The binder covers a broad face of the DUF3768 domain-containing protein: a group of strands with exposed hydrophobic and aromatic side chains, a loop rich in acidic residues, a second loop bearing leucine and phenylalanine, and the target's C-terminus. It is a 65-residue minibinder with an extended, proline-rich N-terminal segment followed by three helices.

Target sequence: MEITPEQIATIAALNDLARRTMGVTCRTVVTQGIGALDASAQTDIFKLIESFEDFTPDNDPRGEHDAGFLYRDVTGQWHTRWTDDDTRPALSVMWKIDYYDRELEFGSAEPWNPDATTRVLTILLANEY

Starting binder sequence: LRIPTIPPPARPPAGARRFSEAAGDPREFMREYREERDRRAAGQQSAEELEAFRTNLRTIREAFA

This is the structural model for those sequences.
Amino acid sequence: MEITPEQIATIAALNDLARRTMGVTCRTVVTQGIGALDASAQTDIFKLIESFEDFTPDNDPRGEHDAGFLYRDVTGQWHTRWTDDDTRPALSVMWKIDYYDRELEFGSAEPWNPDATTRVLTILLANEY
Amino acid sequence: LRIPTIPPPARPPAGARRFSEAAGDPREFMREYREERDRRAAGQQSAEELEAFRTNLRTIREAFA
């Protein structure tokens, strides 16, 4: 079954709401690598995920608003893009929203339907994936 | 509100792309991540992909038990 453009727009709206509320409409987890960062880095990451808007055809070709990257440079500044092939970020973070059924047994068959779906926001180091 | 901490996600051992220590190309990662979701929705996961998915979901379920 093919997802309609209207269903995609609904998925994006639900993902935006889950991300912006950081756990009110989703379950949120962090990985051990994120948990090992100091508290200020974790706070920065959470705030940047809440305000994340940098969805492009390259990083979000379906328009679902379901994943993104954050990069920290050597000065401690955060970016949503890293385009310099000659350098590497000091830290790369990924966030993603997965769609499961309400029982957490399978993937959701209806990601556009919040009554059928448990959303899980996972925050991880890029090197942990 | 407490945010549970989980181990890194399980990944299939063979044929799967691994991030390098330098974090890899985000565009290639996003393509592969979306392709994994498509295979799951179509019932086309390998045995190794299905086992990794089940392990990750069990981890999620236990984190909120």

Every structure and every effect on binding described here is computed, and none is measured. Mutations are always in the binder, and each variant is made from the running best, initially the starting design.

With I6→F and R61→E in place, the target is predicted to be engaged far less well than by the running best. Binder I6 normally rests on target V29 and T31 while its backbone hydrogen-bonds to target V30 and Q32. Binder R61, in helix 3, lies against target L104 and bonds to its backbone. The variant cannot be placed reliably on the target, so it offers no new contacts to read. Phenylalanine may be too bulky, and glutamate cannot donate arginine's hydrogen bond, but the two effects cannot be separated. Neither mutation is kept.

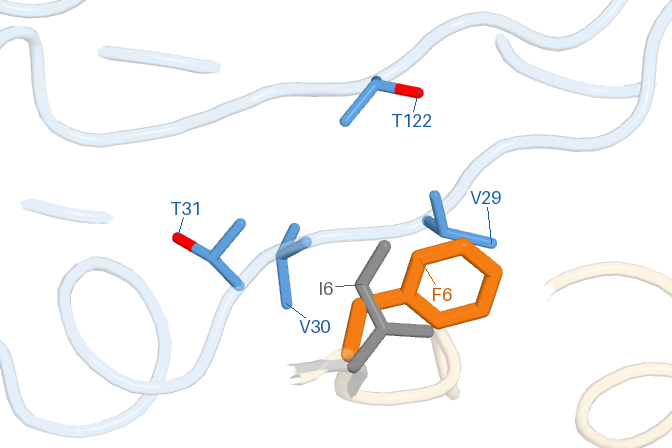
I6→F beside target V29, V30, T31 and T122, with the old side chain gray, the new one orange and target residues blue. Only one of the repeated predictions is pictured each time, with dashes for its possible hydrogen bonds; the text counts only contacts that most of the models share.

Once Y33→F and R34→P are introduced in helix 2, binding is expected to stay about level with the running best. Binder F33 loses the hydrogen bond to target D98 but lies against target D66, A67, K96 and D98. Proline gives up the salt bridges to target D60 and D66 and touches target R62 instead. Wider packing may offset the lost polar bonds. The starting design stays.

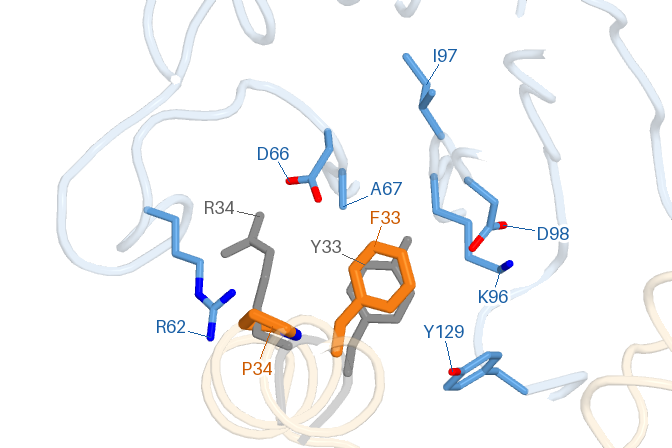
Y33→F and R34→P with target R62, D66, A67, K96 and D98.

What I6→A does is reduce predicted binding. The backbone hydrogen bonds to target V30 and Q32 survive, but alanine no longer reaches target V29 and T31, and binder P4 also loses touch with target V29. Since this mutation comes alone, it suggests that the backbone pairing works best with a hydrophobic side chain covering the strand. Isoleucine is retained.

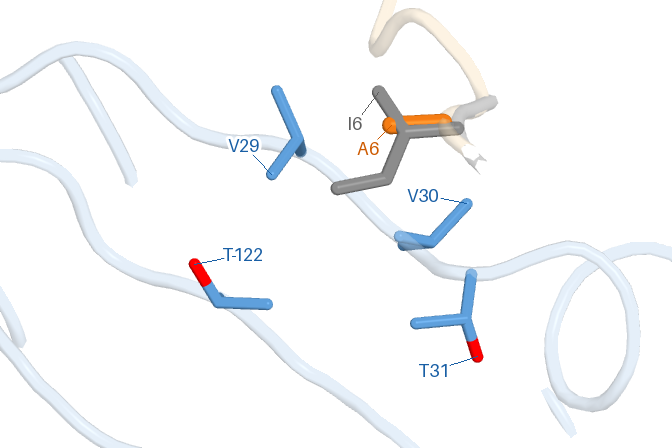
I6→A beside target V29, V30, T31 and T122.

If L1→F, P4→V, A23→I and Y33→F are made, predicted binding is comparable. Binder loop positions 1 and 23 have no lasting contact before or after. Binder V4 has the backbone NH that proline lacks and adds a backbone hydrogen bond with target T28, while giving up contact with target V29. Binder F33 loses the bond to target D98 and sits on target A67 and K96. Gains and losses may cancel, and the set is not adopted.

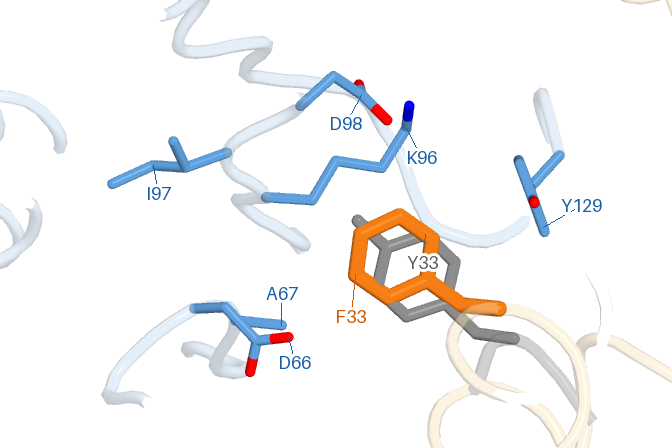
Y33→F among target D66, A67, K96, D98 and Y129.

For I3→Y with R61→Y, the predicted effect on binding is strongly unfavorable. Binder I3 occupies a largely hydrophobic patch formed by target T28, V29, V30 and F46. Tyrosine there leaves target V29 and reaches target M22, bonding to its backbone. Binder Y61 still touches target L104 but loses the hydrogen bond. The binder shifts as a whole, and its P4 and I60 both come away from target V29. That displacement may explain the loss, though either mutation could cause it. Both are dropped.

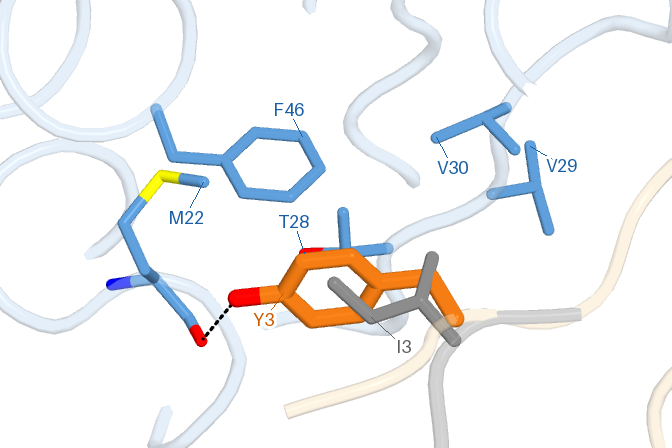
I3→Y with target M22, T28, V29, V30 and F46.

With I3→F, T5→Y, P7→N and L57→V in place, the target is modelled as engaged about as well as by the running best. Binder F3 exchanges target V29 for M22, so the patch apparently has room for a nonpolar ring. Binder Y5 moves from target Q32 to V30 and G35, and position 7 still only grazes the surface. In helix 3, the shorter V57 loses target F106 but keeps target Y100, L104 and E105. Nothing is carried forward.

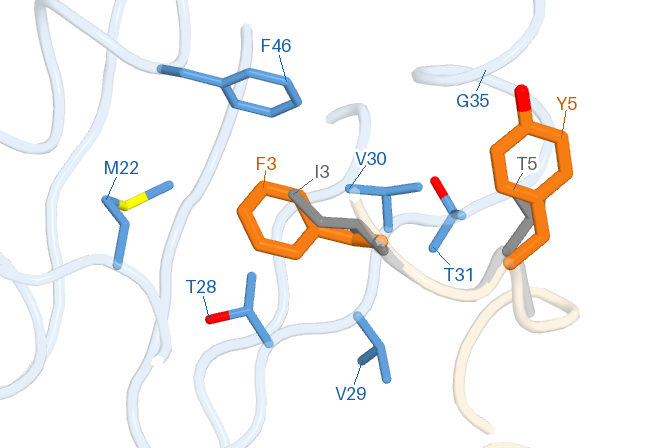
I3→F and T5→Y with target M22, T28, V29, V30, G35 and F46.

Once F19→I is made in helix 1, binding is expected to remain roughly level. Isoleucine keeps the contact with target F69 and loses the one with target A126, which suggests that a full aromatic ring adds little here. The running best is unchanged.

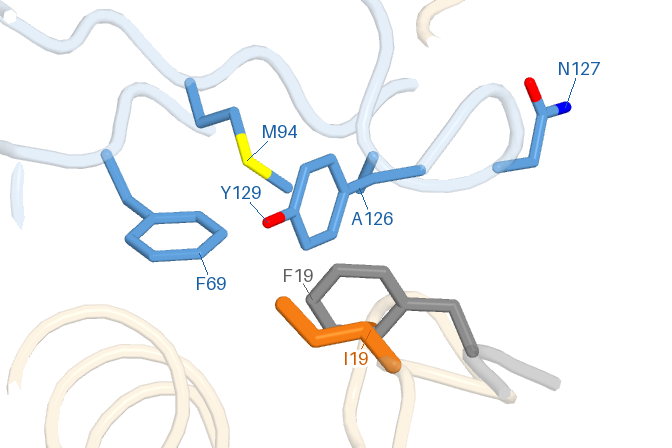
F19→I near target F69, M94, A126 and Y129.

What A41→R does is boost predicted binding. Alanine at this helix 2 position makes no lasting contact, whereas arginine reaches far enough to form a salt bridge with target E64 and lie against target I3 and R62. The new contacts appear to outweigh the nearby positive charge of target R62, although packing also rearranges elsewhere along the helix. This variant becomes the running best.

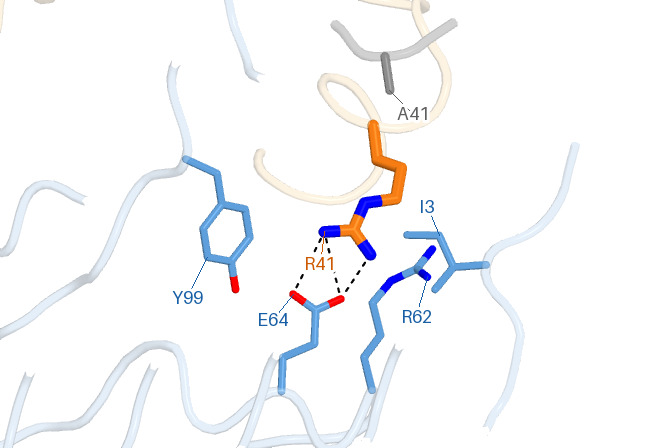
A41→R with target I3, R62, E64 and Y99.

If I6→V, R11→T, F19→S and R34→F are made, binding is expected to be comparable. Binder V6, branched and hydrophobic like isoleucine, preserves the contacts with target V29 and T31. Binder T11 and S19 only brush target Y129, on which their predecessors rest. Binder F34 trades the salt bridges to target D60 and D66 for packing across target N59, P61, A67 and F69, so this acidic loop seems to accept a ring as well as a charge. The running best holds.

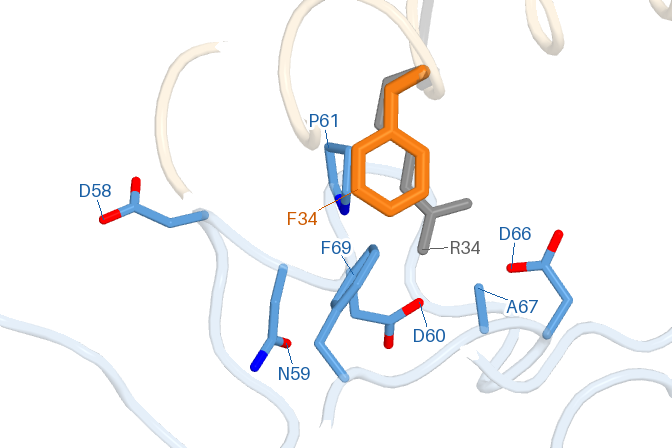
R34→F with target N59, D60, P61, D66, A67 and F69.

For I6→S, G24→Y, F29→V and D38→Q, the computed effect on binding is strongly unfavorable. Binder S6 keeps its backbone bonds but loses target V29 and T31. In helix 2, binder V29 loses target A126, and Q38 cannot maintain the salt bridge to target R62. Binder Y24, in a loop, gains contact with target S92, A126 and N127, evidently too little to compensate. The earlier alanine result makes position 6 a likely contributor, though perhaps not the only one. The set is discarded.

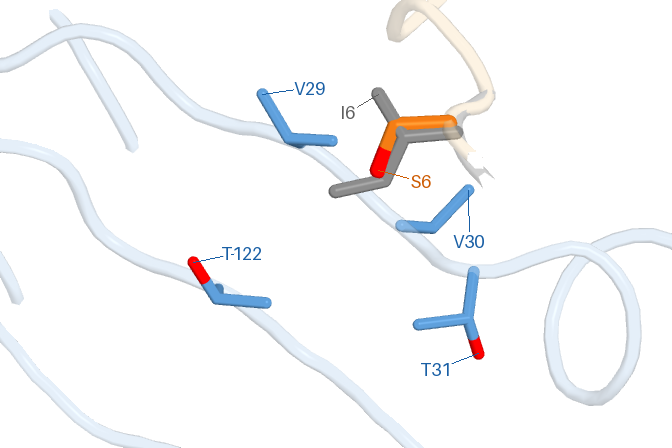
I6→S beside target V29, V30, T31 and T122.

With T5→V and E32→L in place, the target is predicted to be engaged better than by the running best. Valine replaces threonine's hydroxyl with a methyl, keeping target Q32 and adding target V30. Binder position 32, in helix 2, has no persistent contact in either form. Leucine could stabilize the helix or help by removing negative charge near an acidic target, but the contacts do not show this, and neither mutation is tested alone. Both enter the running best.

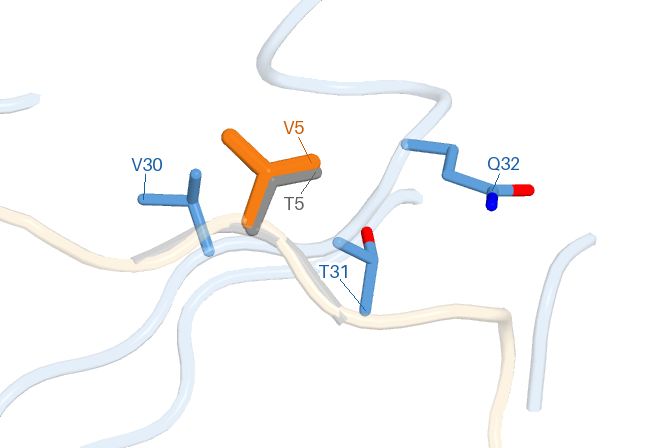
T5→V beside target V30, T31 and Q32.

Once V5→T, R11→Q, R34→Y and I60→L are introduced, binding is expected to increase relative to the running best. Binder Y34 replaces the salt bridges with a ring against target P61, R62 and D66 and a hydrogen bond to D66, a combination that plausibly suits a loop with both nonpolar surface and carboxylates. In helix 3, L60 keeps target V29 and V120 and adds target Y100. Binder Q11 stays on target Y129 without the bond to its backbone, and the restored T5 lets go of target V30. Positions 34 and 60 are plausible sources of the gain, but neither is isolated. The whole set is carried forward.

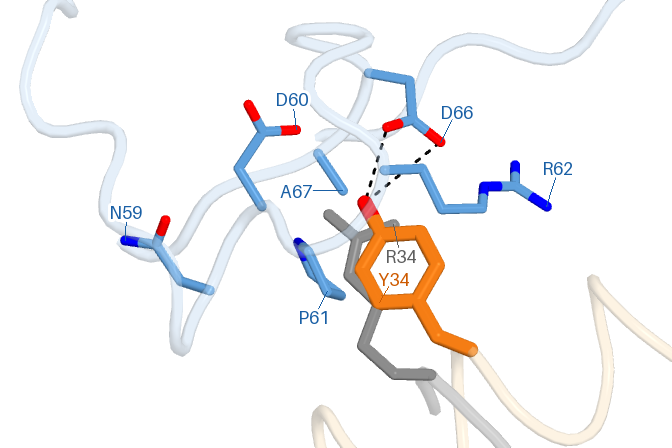
R34→Y with target N59, D60, P61, R62 and D66.

What I3→H, F19→L, F29→N and D38→S do together is sharply reduce predicted binding. Binder H3 loses target V29, and binder N29 keeps target F69 but loses M94 and Y129. Binder S38 holds target R62 by a hydrogen bond in place of a salt bridge. Although binder L19 gains target F69 and A126, putting polar groups on hydrophobic patches and removing a charge pair probably costs more. None is kept.

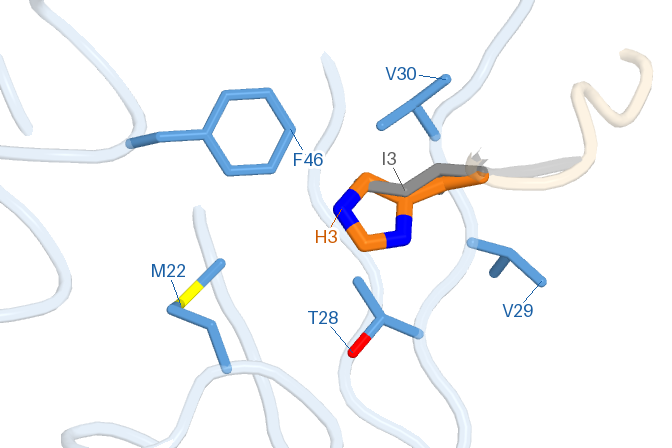
I3→H with target M22, T28, V29, V30 and F46.

If F53→Y is made in helix 3, predicted binding is comparable. The ring stays on target Y100, loses target F106 and gains a hydrogen bond to the backbone of target G107. This looks like an even exchange, and phenylalanine remains.

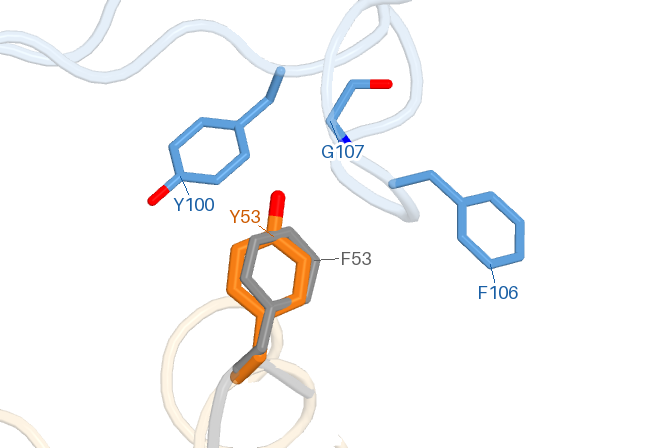
F53→Y with target Y100, F106 and G107.

For R27→H in helix 2, the predicted effect on binding is about neutral. Histidine only skims target D58, with which arginine forms a salt bridge. That pair seems to contribute little, as is common for charges open to water. The running best keeps arginine.

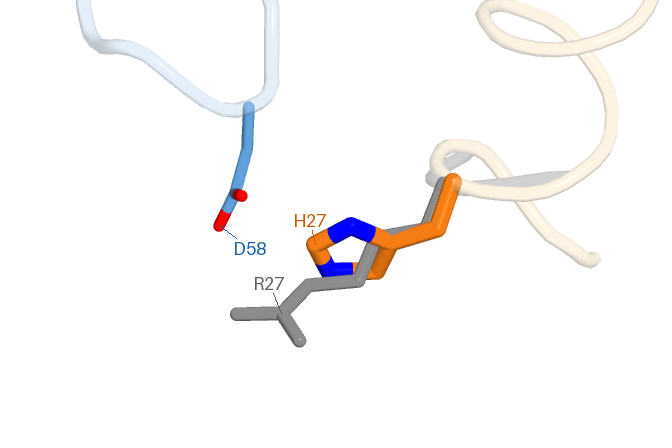
R27→H beside target D58.

With R40→V in place, the target is expected to be engaged about as well as by the running best. Valine loses the salt bridge from helix 2 to target D98 and finds no partner of its own. Binder R37 also pairs with that aspartate, which may make R40 dispensable, and new contacts at binder A23 and P26 may compensate. The mutation is not adopted.

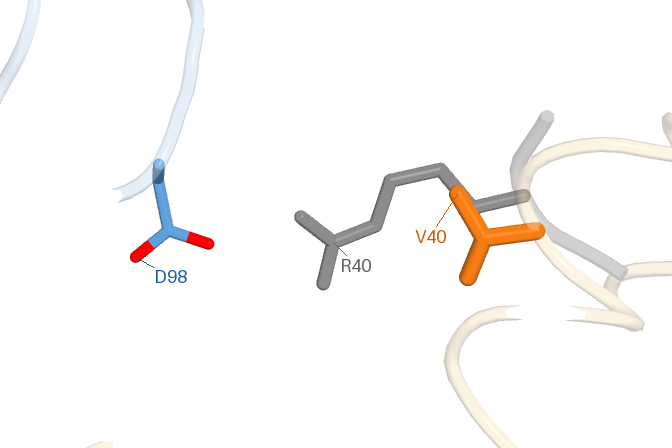
R40→V beside target D98.

Once Q11→D, F19→Y, R27→V and L57→F are made, binding is expected to fall far below that of the running best. Binder D11 nearly loses target Y129, perhaps repelled by the acidic C-terminal region, and binder V27 gives up the salt bridge to target D58. Binder Y19 stays on target Y129, and F57 keeps target Y100, L104, E105 and F106, though its ring may crowd them. Binder R37 also switches from target D98 to E64 and D66. The contacts do not clearly explain so large a loss, and the set is dropped.

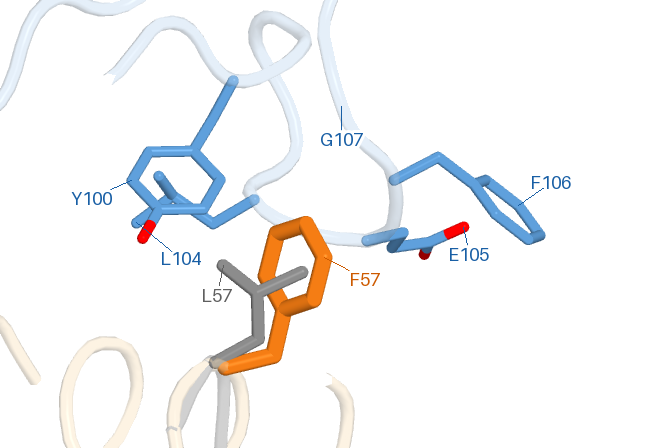
L57→F among target Y100, L104, E105, F106 and G107.

The best design overall carries R11→Q, E32→L, R34→Y, A41→R and I60→L, with position 5 back at threonine. Its interface is modelled with confidence, and its predicted binding is far better than that of the start.

Final binder sequence: LRIPTIPPPAQPPAGARRFSEAAGDPREFMRLYYEERDRRRAGQQSAEELEAFRTNLRTLREAFA

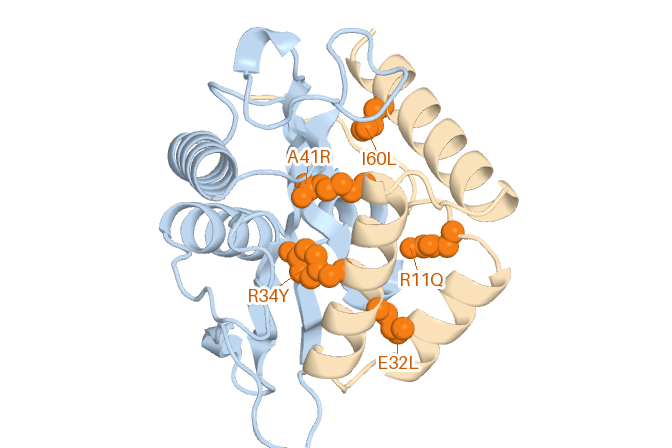
The final complex, with the target pale blue, the binder pale orange and the side chains that differ from the start as orange spheres.

The predictions favor an extended binder segment that pairs its backbone with target V30 and Q32 and covers the adjoining strand with hydrophobic side chains. Binder position 6 is the clearest case: isoleucine or valine serves, alanine is worse, and serine and phenylalanine appear only in much poorer combinations. Position 3 accepts isoleucine or phenylalanine, while the more polar tyrosine and histidine accompany large losses.

Along binder helix 2, the predictions favor arginine at 41 reaching target E64. The best design also has tyrosine at 34 against the acidic loop, phenylalanine at 29 over target F69, M94 and Y129, and aspartate at 38 facing target R62. In helix 3, it has leucines at 57 and 60 around target Y100, an aromatic ring at 53, and arginine at 61 bonding to the backbone of target L104. Binder positions 19, 27 and 40 each tolerate the single mutation tried. Shrinking binder F29, neutralizing D38, replacing R61, enlarging L57 or placing an acid at 11 is best avoided, although each of these cautions rests on variants with several mutations at once.